Designing a minibinder for a ferredoxin-type domain

How does a small protein hold on to a surface that is partly greasy, partly charged and partly bare backbone? This site mixes hydrophobic side chains with arginines, a lysine and glycine-containing loops. A binder has to cover the nonpolar patches while leaving polar groups with a partner or access to water.

The target is a 2Fe-2S ferredoxin-type domain-containing protein from Spirochaetota, with this sequence: MARARLSYADRPAAEFETSLAMSILVSAGRAGVPLRHDCGGKAQCGTCRVRVISGTISPMADRERARLHAVRAGNDERLACQARAGSDLVLEAVLPLGAAEKNRGPRGGQA

The starting design is a 79-residue minibinder: GSPHMDAELFTVEVTDAKGNTLTVEIAVEYIVEDGEEYLTQAYIVANDGRYAQYYVEDDETDAEAVANKVIAKFKRLIQ

The predicted pose of the binder on its target:
Amino acid sequence: MARARLSYADRPAAEFETSLAMSILVSAGRAGVPLRHDCGGKAQCGTCRVRVISGTISPMADRERARLHAVRAGNDERLACQARAGSDLVLEAVLPLGAAEKNRGPRGGQA
Amino acid sequence: GSPHMDAELFTVEVTDAKGNTLTVEIAVEYIVEDGEEYLTQAYIVANDGRYAQYYVEDDETDAEAVANKVIAKFKRLIQ
Repeated sequence: MARARLSYADRPAAEFETSLAMSILVSAGRAGVPLRHDCGGKAQCGTCRVRVISGTISPMADRERARLHAVRAGNDERLACQARAGSDLVLEAVLPLGAAEKNRGPRGGQA
Repeated sequence: GSPHMDAELFTVEVTDAKGNTLTVEIAVEYIVEDGEEYLTQAYIVANDGRYAQYYVEDDETDAEAVANKVIAKFKRLIQ
């Protein structure tokens, strides 16, 4: 059993238990730890992207790789919906949590 | 409430071509939205790294049926 610490741009970090049995996204959801997932964990949107600060993580499959490429993700990013922890993890959410951000999200701008 | 992800875990025994029995866990993931569950994907990861995955189609609503599809994929892998 491994633990993850997930930090955010727009709220305090949270910790939650992870395992090889389920994705990081599901592990966060079970613990009440928020992480965006606009497509419902199907590797179709990229909103669940996390930057891996430390730890080991499952190999990347083809759909995940293609989606990360399509959204121009950094080399240290994974889709939390497709990735599983191999050790304790330190992660950053790539996108702020805000309201579901179909138009870039509220950053103090106009409604 | 707010949409969130969860999974149902199934434990099954599978037998390889040599007759060895493996016990594996299957995760069937779903999103919970407004009290409804919508299946998203299912997968198995064996301790030796063997892996099978199935992305759920929009009209599939039975978690056990989805689990059986990924079990069938995994069984072909370990033949």

All structures here are computed, and each verdict rests on a prediction about the interface rather than a measured affinity.

The starting binder meets the target's helices and loops mostly through four strands. Each mutant is compared with the reference, the best design up to that point, and every edit is to the binder.

Q: What does E13->T do on strand 1?

A: The modelled interaction gets much stronger. Neither side chain keeps a steady contact with the target, but the pose shifts. Binder A7 now meets target M22, and binder E25 and A27 reach target A21. Binder V45 and Y51 leave target R84, and binder Y43 loses its hydrogen bond to the target's S23 backbone. Threonine favors strands, so the effect may be indirect, though the contacts do not establish a cause. This mutant becomes the reference.

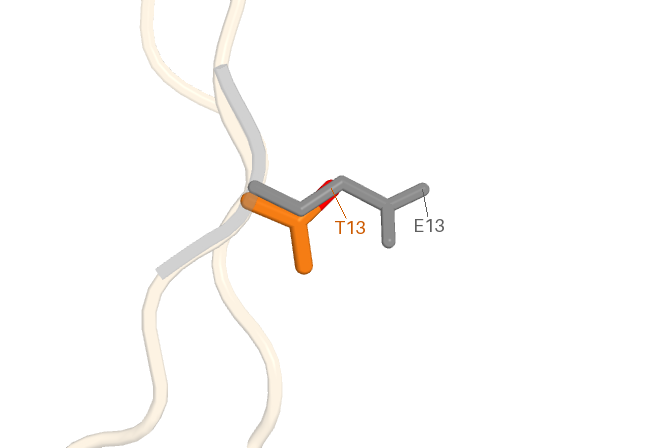
E13->T, with the old binder laid onto the new pose, the old side chain gray and the new one orange; target residues, blue in close-ups, are too distant to be drawn. Throughout, dashed lines are the polar contacts of just the one model drawn; the discussion ignores those that don't recur across predictions.

Q: How does Y43->T fare on strand 3?

A: Predicted affinity decreases sharply. Tyrosine lies against target A21 and R84, while threonine retains only R84. Binder Q41 gains a hydrogen bond to target Q82 and binder Y51 meets R84, without making up the difference. A short side chain probably cannot cover the surface that a ring does.

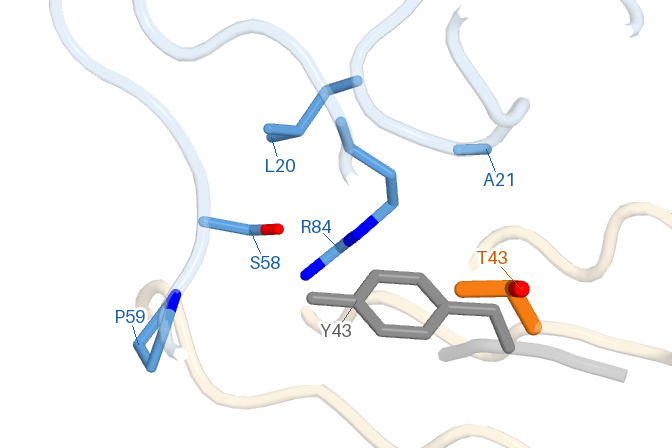
Y43->T beside target L20, A21, P59 and R84.

Q: What happens with A7->L on strand 1?

A: It is predicted to destabilize the complex severely. Leucine touches target M22 just as alanine does, but the pose shifts. Despite new hydrogen bonds elsewhere, binder M5, L9 and E25 lose contact with target G40, M22 and A21, respectively. The extra bulk seems to displace its neighbors.

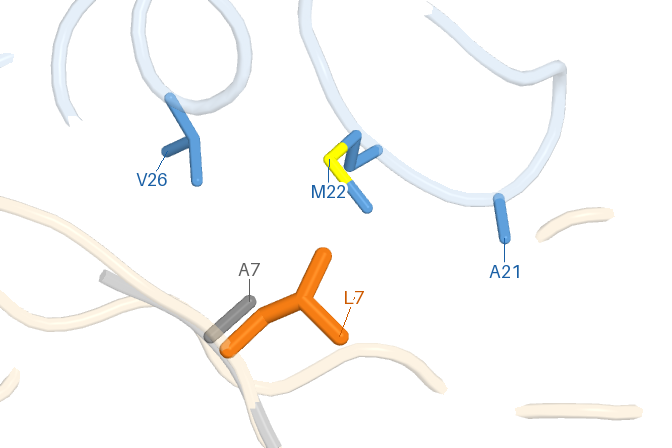
A7->L with target A21, M22 and V26.

Q: And a charge reversal on strand 2, E25->K?

A: The modelled interaction gets far weaker. Glutamate rests against target A21, whereas lysine finds no steady partner. Binder A7 also loses target M22, and binder A27 loses both A21 and M22. No salt bridge is broken at position 25, but added positive charge may be unwelcome near an arginine-rich site.

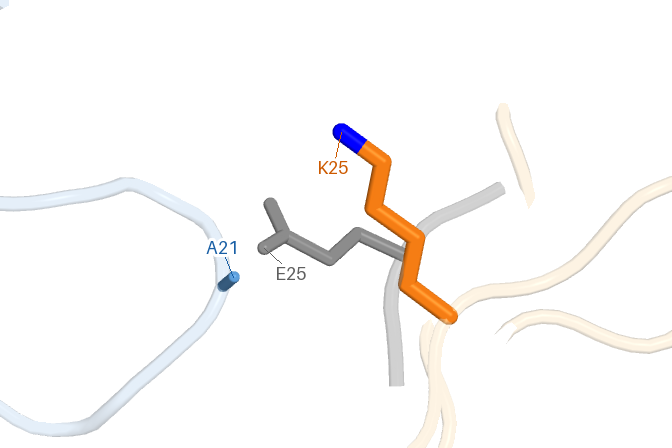
E25->K near target A21.

Q: What comes of Q41->K on strand 3?

A: This edit is predicted to be very damaging. Glutamine hydrogen-bonds to the backbone of target C81, and lysine bonds to the backbones of both C81 and G41. However, binder A7, E25 and A27 lose contacts with the target's A21 and M22 patch. Those losses, and perhaps the cost of bringing a cation near target R84, appear to outweigh the added bond.

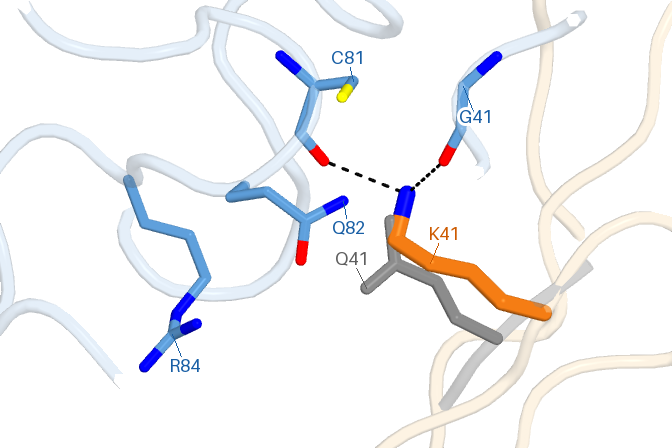
Q41->K among target G41, C81, Q82 and R84.

Q: What is the effect of removing a hydroxyl with Y43->F?

A: Predicted affinity increases. The ring gives up target A21, keeps R84, and now lies against S23 and Q82. Binder Q41 gains a hydrogen bond to Q82, while binder E29 loses a salt bridge with R84. The ring seems to be the useful part of tyrosine, and it may settle better without a polar tip to satisfy. The reference now carries E13->T/Y43->F.

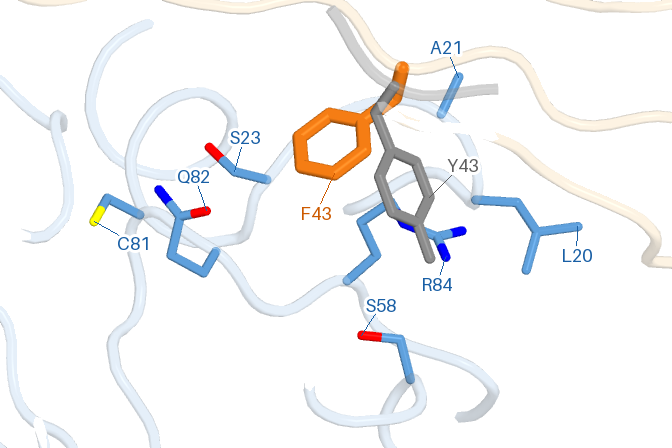
Y43->F with target A21, S23, Q82 and R84.

Q: How does Y51->T play out on strand 4?

A: It is predicted to be tolerated, with little net change. Tyrosine leans on target P59 and R84, and threonine replaces that with a hydrogen bond to R84. Binder A7 loses its backbone hydrogen bond to target R30. The exchange appears roughly even, and the reference keeps tyrosine.

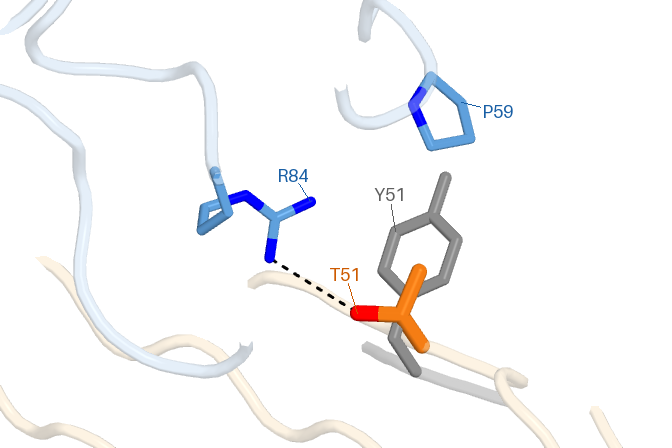
Y51->T next to target P59 and R84.

Q: What about A7->I?

A: Predicted affinity falls steeply. Isoleucine still touches target M22 but loses alanine's backbone hydrogen bond to target R30. Binder L9 and A27 come away from M22, and binder M5 from target G40. Gains elsewhere, including a salt bridge from binder D58 to target K42, do not compensate. Together with leucine, this suggests there is little room at position 7.

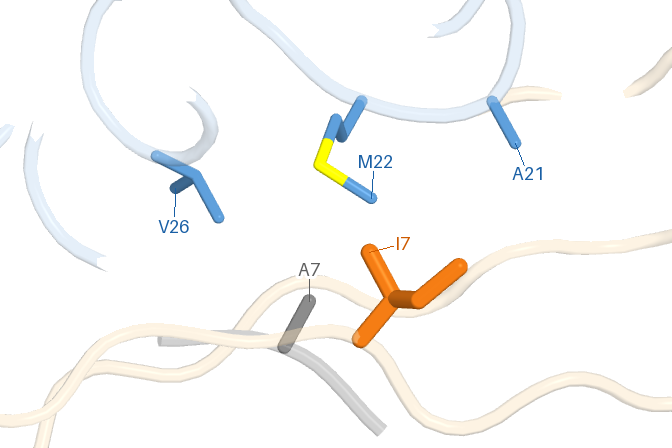
A7->I facing target A21, M22 and V26.

Q: Where does Y51->S leave the design?

A: The modelled interaction is essentially unchanged, and so the reference stands. Like threonine, serine trades the ring's contacts with target P59 and R84 for a hydrogen bond to R84. Arginine offers both a flat face and hydrogen-bond donors, and either seems to serve here.

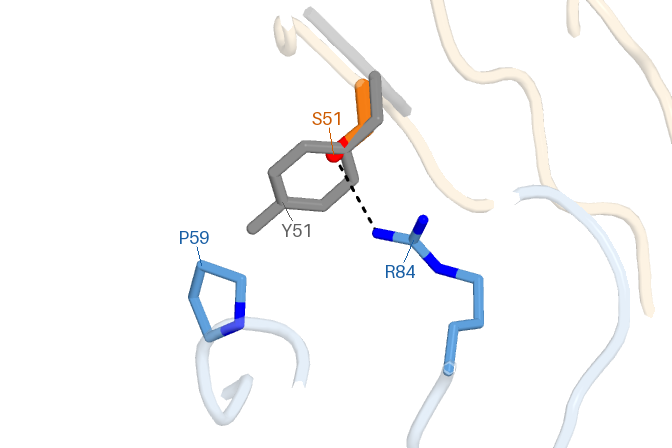
Y51->S alongside target P59 and R84.

Q: What follows from shortening an acid on strand 2, E29->D?

A: The complex is predicted to be strongly destabilized. Glutamate hydrogen-bonds to both the side chain and backbone of target S23, and touches V26. Aspartate keeps only the V26 contact. Binder F43 also loses target S23 and Q82, and binder A7 loses M22. Since the charge is the same, the likely problem is reach: one methylene fewer leaves the carboxylate short of its partner.

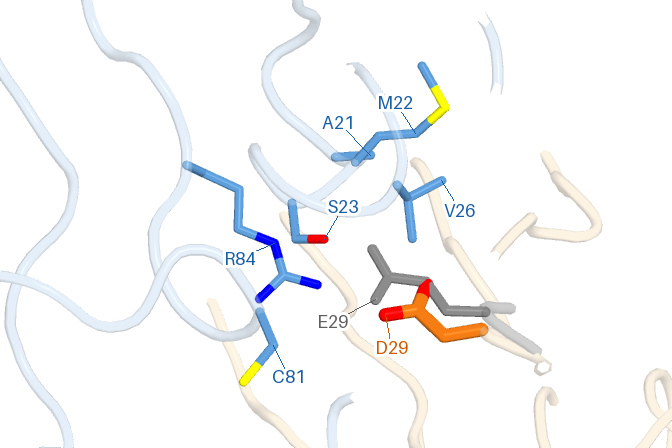
E29->D with target M22, S23, V26 and R84.

Q: How does I31->M do on strand 2?

A: Predicted affinity holds about steady. Isoleucine only grazes target H37 and G40, and methionine only grazes G40. One marginal contact replaces another, and the edit is not kept.

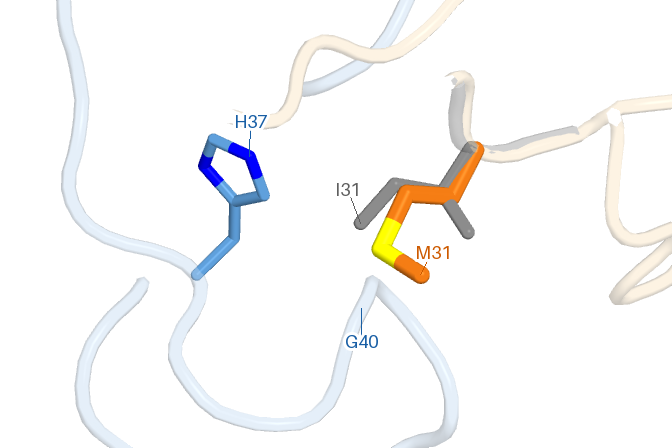
I31->M near target H37 and G40.

Q: What does D6->H bring to strand 1?

A: The modelled interaction gets weaker. Aspartate forms a salt bridge with target R30, while histidine merely brushes V26. Binder P3 gains a backbone hydrogen bond to target H37, and binder V45 loses target A21. A mostly neutral ring cannot replace the charge pairing, which probably explains the decline.

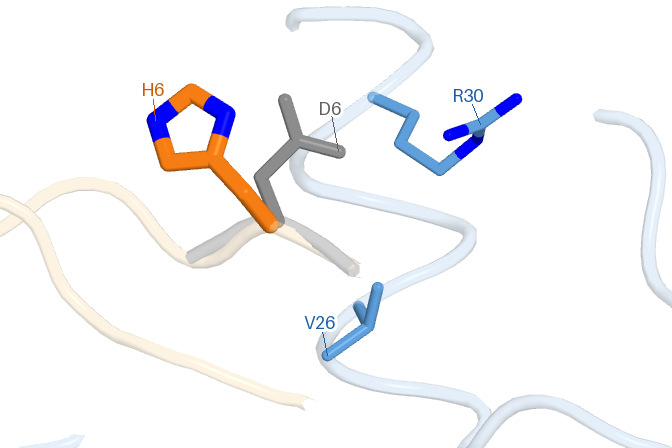
D6->H beside target V26 and R30.

Q: And a larger ring, F43->W?

A: The edit is predicted to be roughly neutral. Tryptophan keeps target Q82 and R84 and exchanges S23 for A21, while binder M5 and T40 lose target G40 and K42. The position evidently accommodates a bigger aromatic without profiting from it, and phenylalanine stays.

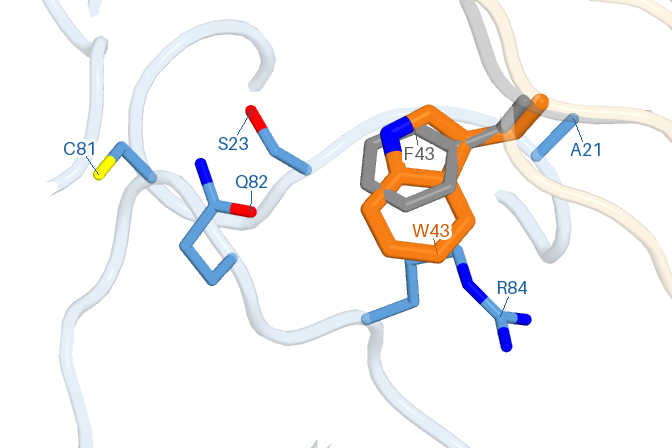
F43->W among target A21, S23, Q82 and R84.

Q: What happens with V45->W on strand 3?

A: Predicted affinity hardly moves. Valine touches target L20 and A21, whereas tryptophan spreads over L20, I57, S58, P59, R84, A85 and G86. Binder E29 regains its salt bridge with R84, but binder F43 loses target S23 and Q82, and binder Q41 loses its hydrogen bond to Q82. The new surface seems to be paid for next door, so valine remains.

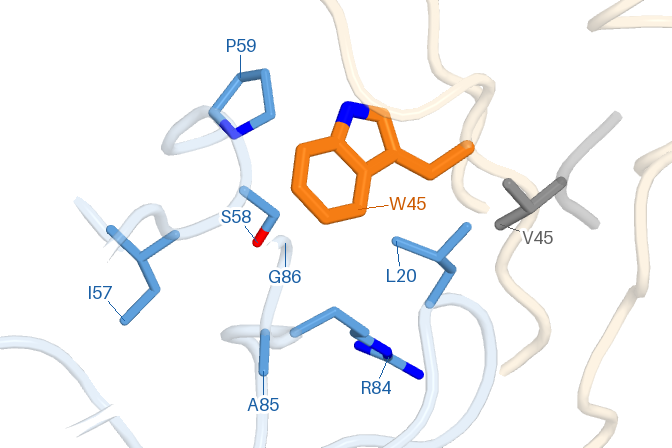
V45->W with target L20, I57, S58, P59, R84, A85 and G86.

Q: How does A27->V turn out on strand 2?

A: It is predicted to be damaging. Both side chains touch target A21 and M22, but with valine, binder A7 and L9 lose M22 and binder F43 loses target Q82. As at position 7, added bulk probably keeps the neighbors from closing around the methionine.

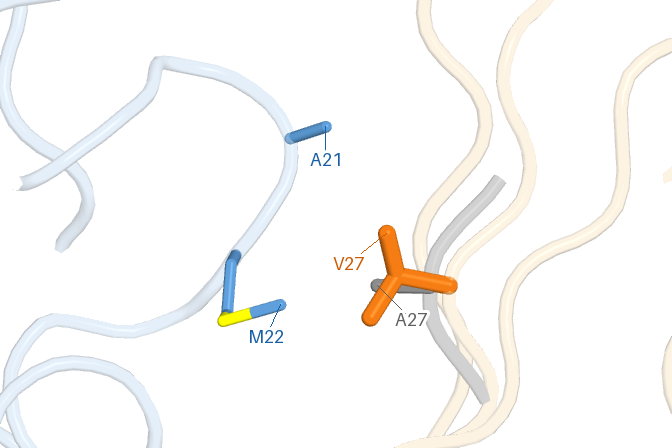
A27->V against target A21 and M22.

Q: What is the result of M5->H on strand 1?

A: The modelled interaction weakens greatly. Histidine keeps methionine's contacts with target L25, V26, H37 and G40, and adds a hydrogen bond to H37, so the contacts alone do not explain the result. A flexible, nonpolar chain may suit this partly hydrophobic patch better than a rigid, polar ring.

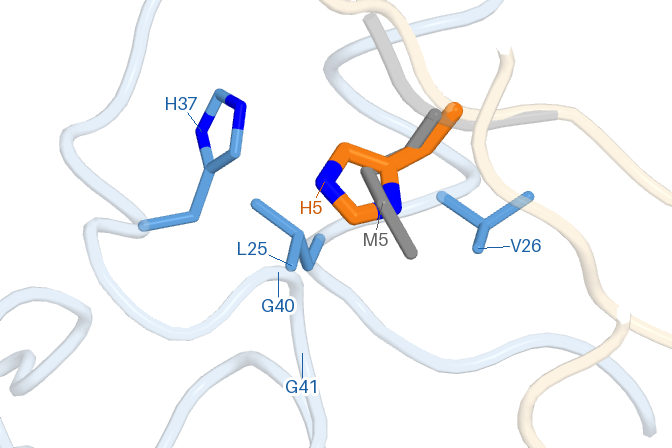
M5->H among target L25, V26, H37 and G40.

Q: What about adding one carbon with V45->I?

A: Predicted affinity decreases. Isoleucine keeps target L20 but loses A21, and binder F43 comes away from target S23 and Q82. New salt bridges from binder E29 to target R84 and binder E57 to target R63 do not rescue it. Both larger residues tried here disturb F43, but isoleucine lacks the broad new surface that may compensate for tryptophan.

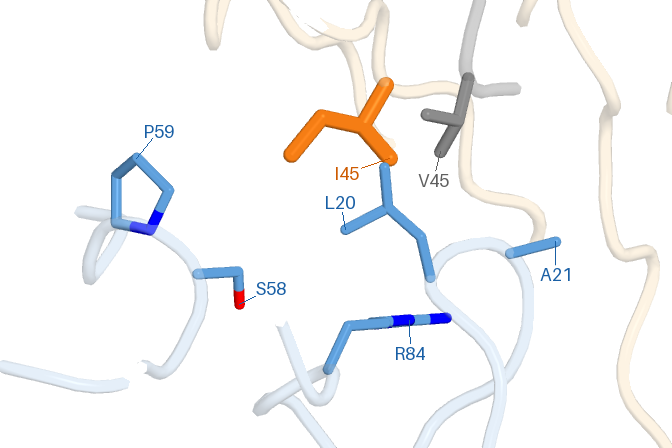
V45->I near target L20, A21, P59 and R84.

Q: What does moving a branch with I31->L do?

A: It is predicted to be advantageous. Where isoleucine only skims target H37 and G40, leucine sits properly against G40. Glycine leaves its backbone exposed, and leucine's forked tip probably covers it better than isoleucine or unbranched methionine does. This mutant becomes the reference.

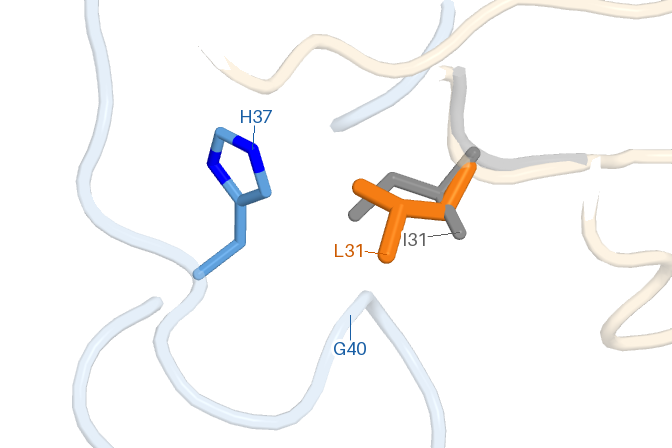
I31->L beside target H37 and G40.

The best design overall carries E13->T/I31->L/Y43->F. Its interface is confidently predicted, and its modelled interaction is far stronger than that of the starting design.

Its sequence is: GSPHMDAELFTVTVTDAKGNTLTVEIAVEYLVEDGEEYLTQAFIVANDGRYAQYYVEDDETDAEAVANKVIAKFKRLIQ

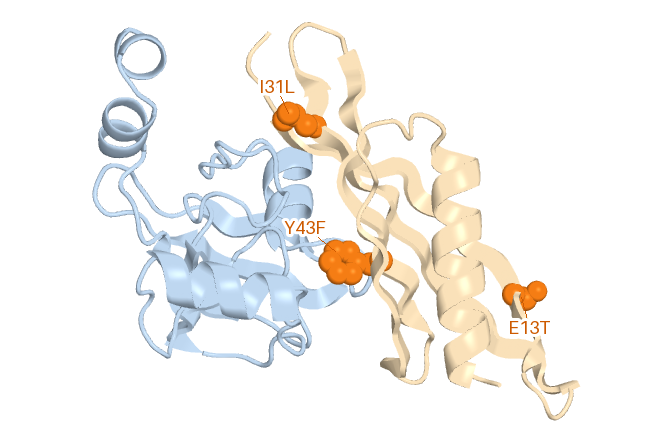
The final complex, with the target pale blue, the binder pale orange and the side chains that differ from the start as orange spheres.

So what does this target want? The predictions favor a close nonpolar fit, with small alanines at binder positions 7 and 27, where they join L9 around target M22. They favor methionine at 5 against target L25 and V26, leucine at 31 over target G40, and an aromatic at 43 against target Q82 and R84, with phenylalanine or tryptophan preferred to tyrosine. Threonine at 13 is favored too, though it makes no steady contact.

Among the binder's polar residues, the predictions favor aspartate at 6 for target R30, the full reach of glutamate at 29 for target S23, and neutral glutamine at 41 for target C81 and Q82. Binder Q53 and Y55 also hydrogen-bond to Q82, but are untested. Position 51 accepts tyrosine or a small hydroxyl side chain, and 45 accepts valine or tryptophan.

The models disfavor extra bulk at binder positions 7 and 27, lysine at 25 or 41, histidine at 5 or 6, aspartate at 29, threonine at 43 and isoleucine at 45. Across these mutants, a new contact is no guarantee of a predicted gain, especially when it comes at a neighbor's expense.